Student: What is the target, and where does a binder sit on it?

Tutor: It is an HPr family phosphocarrier protein from Eubacteriales. The site is a largely hydrophobic helical surface edged by loops. Every structure and outcome here is a computed prediction, untested by experiment.

Student: Here is the target sequence: MQSKVSTRIHIETVAKVKEFVRVISEQPLDAELRSGRFVVDAKSIMGIFSLNISEPVELVLSGEEEDVEKAMAALSSILV

And the starting design, a 77-residue minibinder: SSALERARVFNLLRTFLKKLAPFIEYVENNGKDEDVAWEALDRFNKIRQEAENKGLSADEVREKLEALEKFIKEQEQ

Computed backbone of the complex, before any changes:
């Protein structure tokens, strides 16, 4: 079953971006970051740094329900 | 004029970010220490945040980006 989940994250330092990319790149799903009207691939380092990451941004995960649940669990350990 | 200066700073930063992409590919494709690529991104992010927080001029931002570009070119040989 397909699922789509949105959450807000704050990855304002390179250390946080590095850990985020490490985790999100392992997930077999579509991931987007959104800031205002900008939408970028959350698995793209260049995409991430094109956003204003000094502020919280929206993370949108899309894929199989099980994969989305696992990704959310993996991200909860590193993003607060 | 202040709006023009902020636009010039934004364009300098955006243009430089595009130059980082081939450098990151170079690091990955040539078996270099990936920490070098992350250092370049960290320095870029710090320049961008300082420019925003302190209202740096385009000349100040250009000077900082030129120093970072020298670092990058030294890694590429």
């Amino acid at each position: 079953m397909q699922s789509k989940v949105s959450t807000r994250i704050h990855i304002e330092t390179v250390a946080k971006v590095k850990e985020f990319v490490r985790v999100i790149s392992e997930q077999p799903l579509d991931a987007e970051l959104r800031s205002g009207r900008f939408v970028v691939d959350a698995k793209s380092i260049m995409g991430i740094f094109s956003l204003n990451i000094s502020e919280p941004v929206e993370l949108v995960l899309s894929g199989e329900e099980e994969d989305v649940e696992k990704a959310m669990a993996a991200l909860s350990s590193i993003l607060v | 004029s202040s709006a023009l200066e902020r636009a010039r700073v934004f364009n300098l930063l955006r243009t430089f970010l595009k130059k980082l992409a081939p450098f990151i590919e170079y690091v990955e494709n040539n078996g270099k220490d990936e920490d070098v690529a992350w250092e370049a991104l960290d320095r870029f992010n710090k320049i961008r945040q300082e420019a925003e927080n302190k209202g740096l001029s385009a000349d100040e931002v250009r000077e900082k980006l030129e120093a970072l570009e020298k670092f990058i070119k030294e890694q590429e040989q």

How do they meet?

Tutor: On the binder's first helix, Leu17, Leu20, Ala21 and Ile24 surround target Met46, with Leu17 also reaching Phe49 and Ser50. On its second, Trp38 lies against target Val14, Val17, Lys18 and Ile45, and Asp35 forms a salt bridge with that lysine. Binder Asp42 touches target Val14, while Leu41 and Asn45 touch Phe49. Binder Asn45 and Gln49 hydrogen-bond to the backbone of target Glu12, and Arg48 to that of Phe49.

Each candidate is built on the current lead, initially this design, and compared with it. Changes carry forward only when a candidate takes the lead.

Student: Should I expect Phe10Arg, Ala37Val and Glu69Met to leave binding intact, or alter it?

Tutor: Alter it, for the better, by prediction; this becomes the current lead. The changes fall one in each helix, and none has steady target contact before or after, so contacts don't explain the gain.

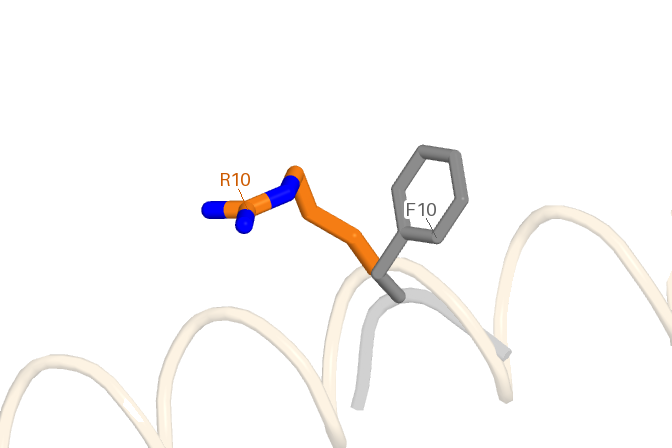
Phe10Arg, with no target residue near enough to draw; close-ups show old side chains gray, new ones orange and target residues blue. Here and below, any dashes link polar atoms that lie close in one sampled model; only those that persist from model to model count as bonds in the text.

Student: How do Leu17Ala, Ala21Leu and Gln49Arg look for binding?

Tutor: Very poor: predicted binding falls sharply, and no reliable pose emerges. Alanine may leave a gap over target Met46, Phe49 and Ser50, while leucine at 21 may crowd Met46.

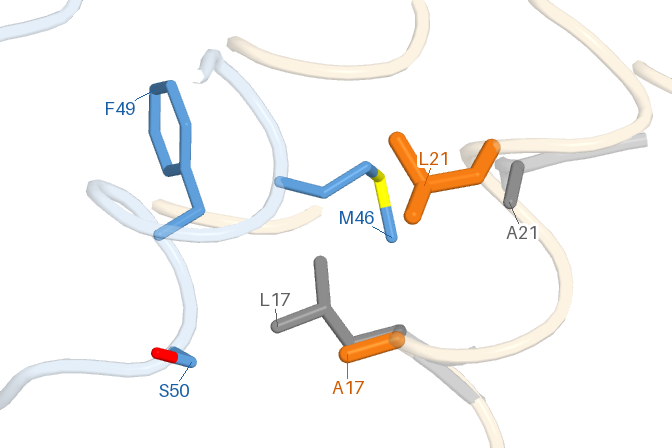
Leu17Ala and Ala21Leu, overlaid on the earlier design's pose beside target Met46, Phe49 and Ser50.

Student: True or false: Ala21Pro, Gln49Met and Glu52Asp would favor binding.

Tutor: False; they are predicted to disfavor it strongly. Proline still meets target Met46 but may strain the first helix. Binder Met49 cannot keep the hydrogen bond to target Glu12, and Asp52 gives up faint contact with target Asn52 and Ser54.

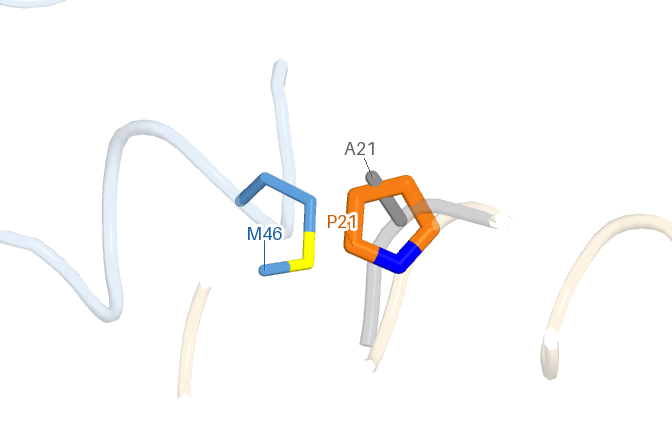
Ala21Pro beside target Met46.

Student: Your verdict on Ala21Gly, Asp42Glu and Arg48Tyr: help, hindrance or neither?

Tutor: A large predicted hindrance. Glycine only grazes target Met46, which binder Ile24 also loses. Glu42 keeps target Val14, but Tyr48 merely brushes target Asn52. The hydrogen bonds to the backbones of target Phe49 and Glu12 disappear, suggesting a loosened edge.

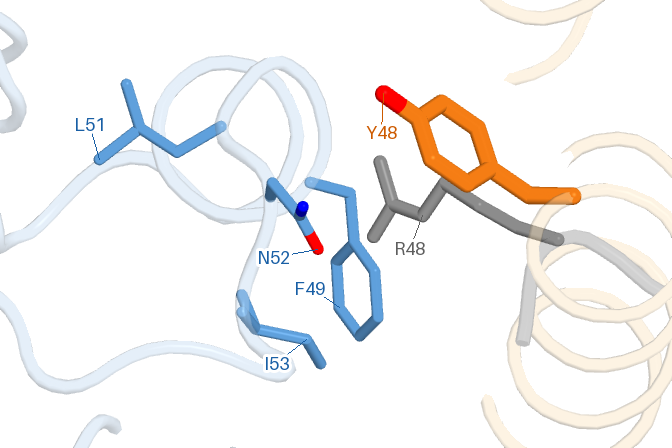
Arg48Tyr near target Phe49, Leu51, Asn52 and Ile53.

Student: Tell me plainly whether Val27Gly, Val36Gln and Asp42Glu help or harm.

Tutor: They harm predicted binding. Positions 27 and 36 lack steady target contact either way, and Glu42 stays on target Val14. Binder Ile24 and Glu28 gain target Ile45, but Leu41 loses it, and binder Asn45 leaves target Glu12 and Phe49. Perhaps glycine loosens the helix and shifts the fit.

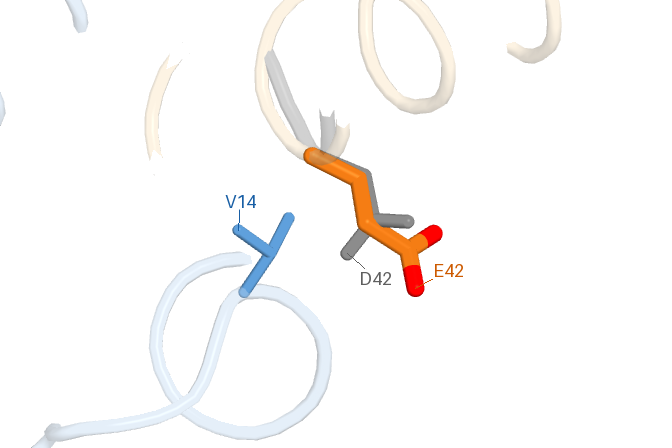
Asp42Glu beside target Val14.

Student: What should I expect from Ala21Lys, Leu41Pro and Asp42Asn?

Tutor: Much worse predicted binding, with no dependable pose. Leu41 covers target Ile45 and Phe49 in the current lead; proline probably sacrifices that and disrupts the helix. Lysine also brings bulk and charge toward target Met46.

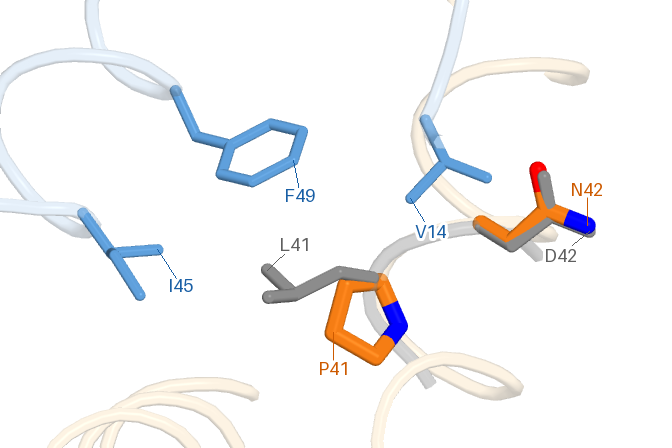
Leu41Pro and Asp42Asn with target Val14, Ile45 and Phe49.

Student: How do Ile24Glu, Leu41Ile and Gln49Ala look?

Tutor: Poor; modelled binding deteriorates. Ile41 keeps target Ile45 and Phe49 and adds Met46, but Glu24 scarcely reaches that methionine, and binder Leu17 and Ala21 lose it. Binder Asn45 gains target Val14, yet neither it nor Ala49 bonds to Glu12. A carboxylate likely suits this greasy patch badly.

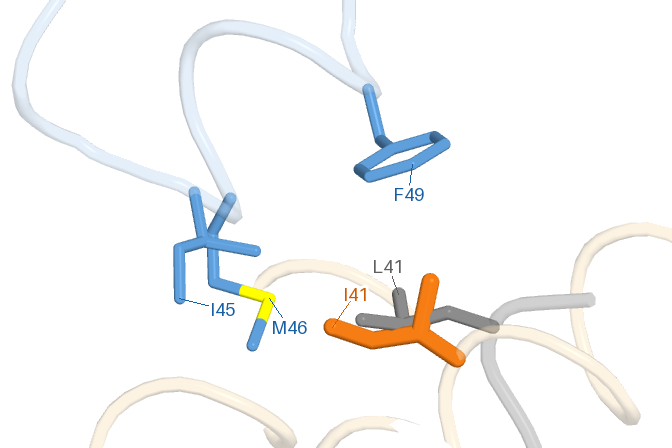
Leu41Ile against target Ile45, Met46 and Phe49.

Student: True or false: Leu17Phe, Ile24Thr and Asp35Tyr would favor binding.

Tutor: False; the prediction is worse. Phe17 keeps leucine's partners, but the smaller Thr24 hardly meets target Met46, and Tyr35 forfeits the salt bridge to target Lys18. Binder Ala21 and Leu41 lose packing too. New contacts with target Ile53 and Ser54 apparently don't compensate.

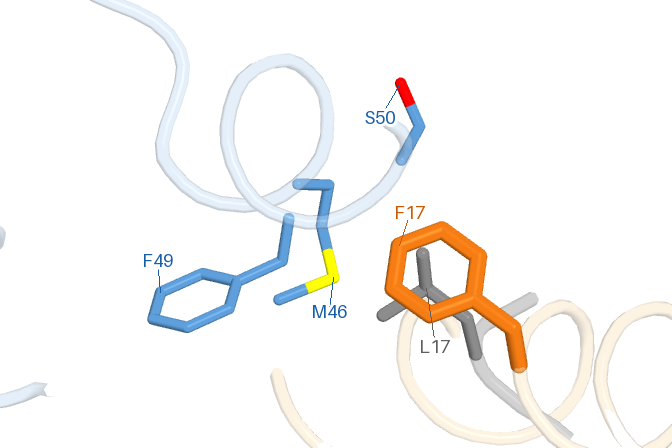
Leu17Phe against target Met46, Phe49 and Ser50.

Student: Are Glu28Arg, Asp42Glu and Asn45Gln a help, a hindrance or neither?

Tutor: A predicted help, making this the current lead. Binder Gln45 trades target Glu12 and Phe49 for Val14 and Ile53, perhaps because its extra carbon extends its reach. Glu42 stays on Val14, and Arg28 newly brushes target Ile45. Binder Gln49 also releases Glu12, so those hydrogen bonds seem dispensable here. No single change can take the credit.

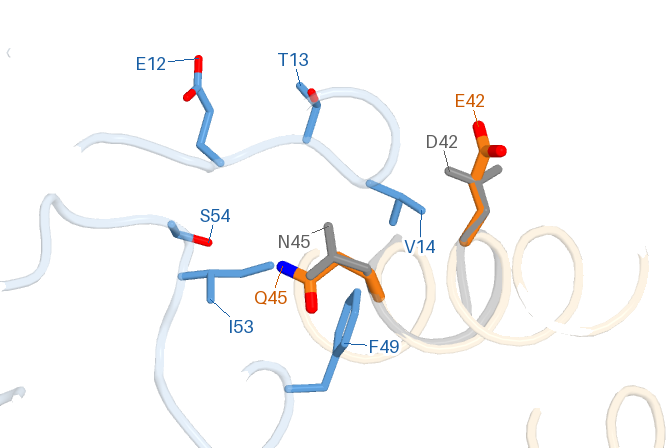
Asn45Gln and Asp42Glu near target Glu12, Val14, Phe49 and Ile53.

Student: Do Leu13Tyr, Lys18Arg and Ala21Asp help or harm?

Tutor: They harm, by prediction. Position 13 stays off the target, and binder Arg18 drops lysine's faint touch on target Met46. Asp21 only skims Met46 and binder Ile24 loses it, plausibly because charge is unwelcome beside methionine.

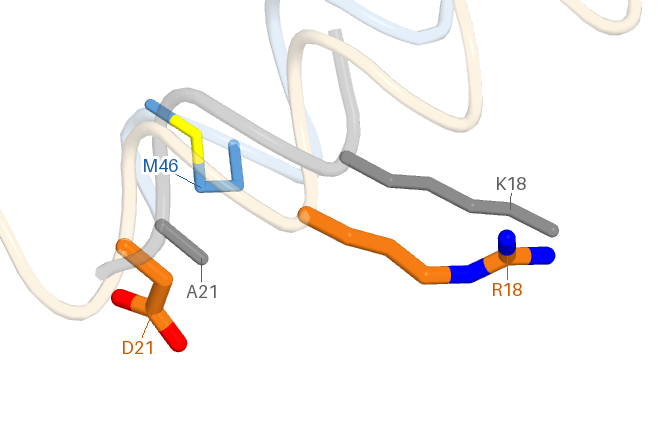
Ala21Asp and Lys18Arg near target Met46.

Student: Should I expect Leu17Met, Ala21Leu and Asp35Tyr to alter binding?

Tutor: Yes, much for the worse, as modelled. Met17 and Leu21 keep their positions' target partners, so the visible loss is the salt bridge to target Lys18. That may not explain so large a drop; leucine could also fit awkwardly.

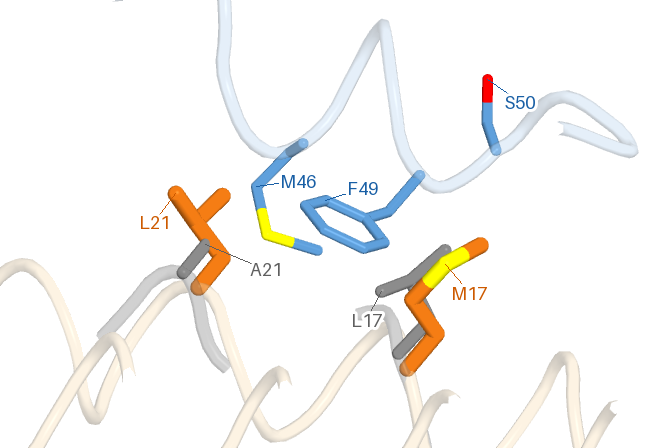
Leu17Met and Ala21Leu with target Met46, Phe49 and Ser50.

Student: How do Leu17Gly, Lys18Arg and Glu42Asp look?

Tutor: Very poor for predicted binding. Gly17 retains only a trace of contact with target Met46, and binder Arg18 has no steady partner. Asp42 holds target Val14, but binder Ala21, Leu41 and Gln45 lose Met46, Ile45 and Ile53 respectively. Removing leucine's bulk may unsettle the whole face.

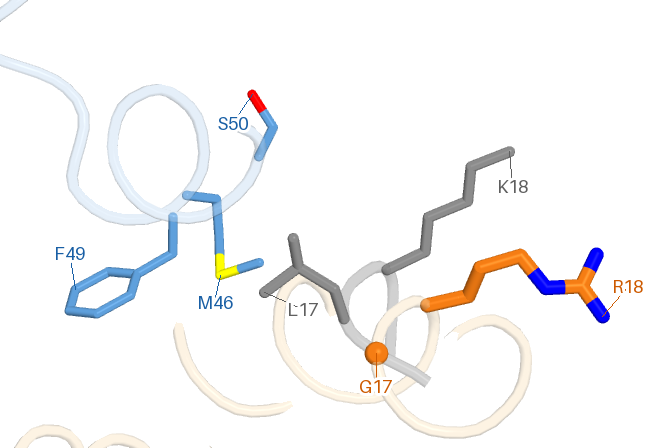
Leu17Gly and Lys18Arg near target Met46, Phe49 and Ser50.

Student: True or false: Leu17Ala, Glu42Leu and Gln45His would favor binding.

Tutor: False; predicted binding is far worse, and the pose too uncertain to read contacts from. Leu17 is shortened again, while both changes beside target Val14 swap flexible polar chains for bulkier shapes. Any could contribute.

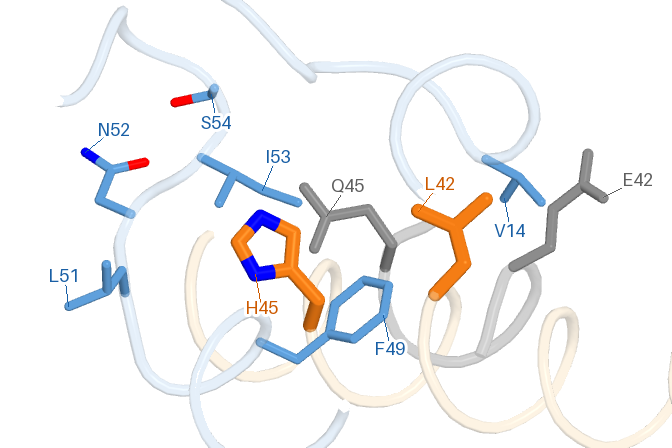
Gln45His and Glu42Leu with target Val14, Phe49 and Ile53.

Student: Your verdict on Leu17Arg, Asp35Pro and Glu42Asp?

Tutor: A major hindrance, by prediction. Arg17 keeps target Ser50 but leaves the hydrophobic Met46 and Phe49, as its charge might suggest. Pro35 abandons the salt bridge, and although Asp42 retains target Val14, binder Trp38 loses Val21 and Phe49.

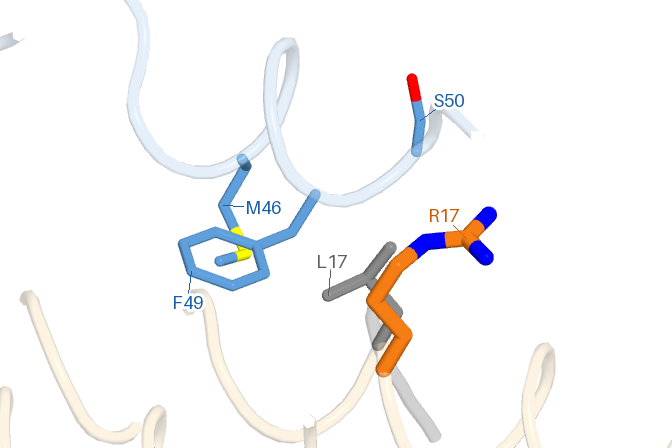
Leu17Arg near target Met46, Phe49 and Ser50.

Student: Plainly, do Leu20Arg, Leu41Met and Arg48His help or harm?

Tutor: They harm predicted binding greatly. Arg20 leaves target Met46, and Met41 keeps target Phe49 but not Ile45. His48 only grazes Phe49, Leu51 and Asn52, probably too short for arginine's bond to the backbone.

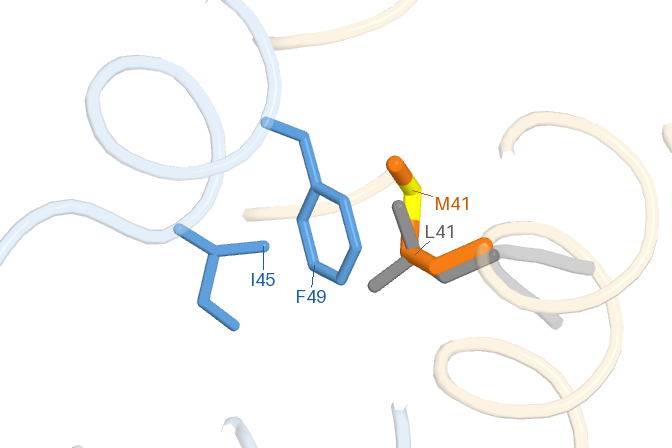
Leu41Met beside target Ile45 and Phe49.

Student: What should I expect from Ala21Asp, Glu42Met and Gln45Ile?

Tutor: A steep predicted decline, without a trustworthy pose. Greasier residues beside target Val14 and Ile53 don't rescue a design that again aims charge at Met46, and may themselves fit badly.

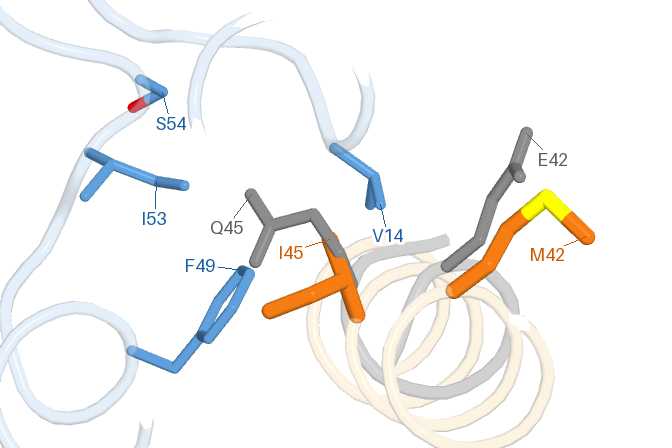
Gln45Ile and Glu42Met with target Val14, Phe49 and Ile53.

Student: How do Ala21Leu, Glu42Lys and Gln45Met look?

Tutor: Very poor; computed binding drops heavily. All keep their partners, and binder Met45 adds target Phe49, but Ile24 loses target Met46. Leu21 may wedge it away, or the charge reversal at 42 may matter.

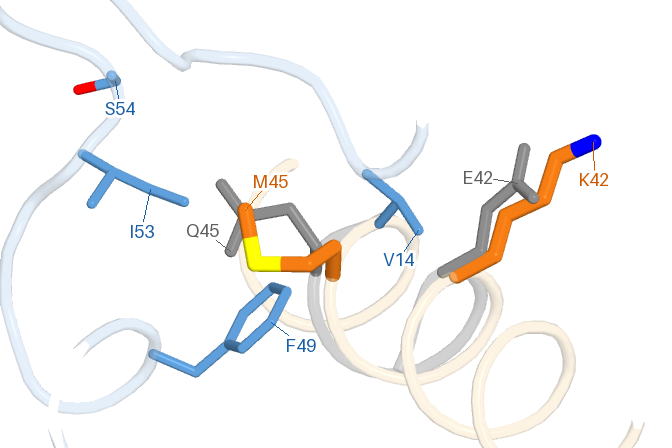
Gln45Met and Glu42Lys near target Val14, Phe49 and Ile53.

Student: True or false: Leu20Tyr, Ala21Thr and Glu42Arg would favor binding.

Tutor: False; they are predicted to disfavor it heavily. Tyr20 and Thr21 still meet target Met46, and Arg42 meets Val14. Binder Leu41 loses target Ile45, but contacts alone hardly explain the drop.

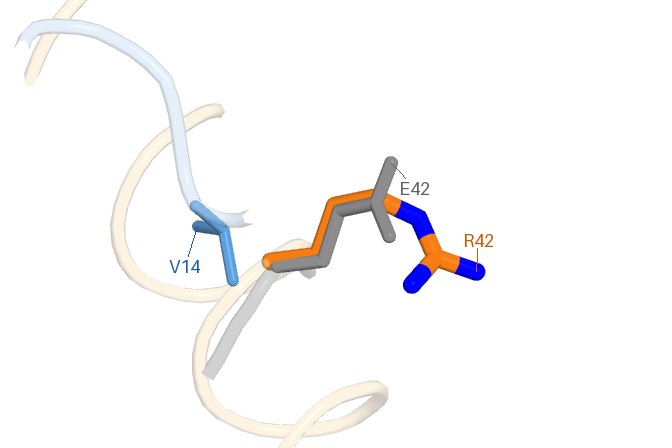
Glu42Arg beside target Val14.

Student: Which design is best overall?

Tutor: The one carrying Phe10Arg, Glu28Arg, Ala37Val, Asp42Glu, Asn45Gln and Glu69Met. It is predicted to bind far better than the start, with a confidently modelled interface.

Its sequence is: SSALERARVRNLLRTFLKKLAPFIEYVRNNGKDEDVVWEALERFQKIRQEAENKGLSADEVREKLEALMKFIKEQEQ

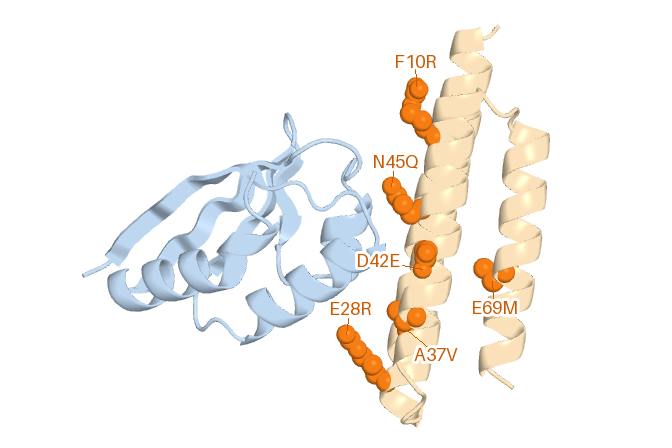
The final complex, with the target pale blue, the binder pale orange and side chains that differ from the start as orange spheres.

Student: So what does this target want from a binder?

Tutor: The predictions favor snug hydrophobic cover for target Met46, from binder Leu17, Leu20, a small Ala21 and Ile24. Every candidate replacing one of these fares worse, though always with other changes alongside.

On the second helix, they favor Leu41 over target Ile45 and Phe49. Beside it, the large aromatic Trp38 spans target Val14, Val17, Lys18, Val21, Ile45 and Phe49, though no alternative to it is tested. At the edges, they favor acidic Asp35 for target Lys18, a long donor like Arg48 for the backbone of target Phe49, and flexible Glu42 and Gln45 by target Val14, with glutamine also reaching Ile53. That pair succeeds in company with Arg28, and Glu42 also appears in poorer candidates.

The predictions argue against charge around target Met46, shrinking Leu17, enlarging Ala21, and proline or glycine within the contacting helices. Extra bulk or greasiness is no guarantee: a replacement can keep its partners while the design's predicted binding falls.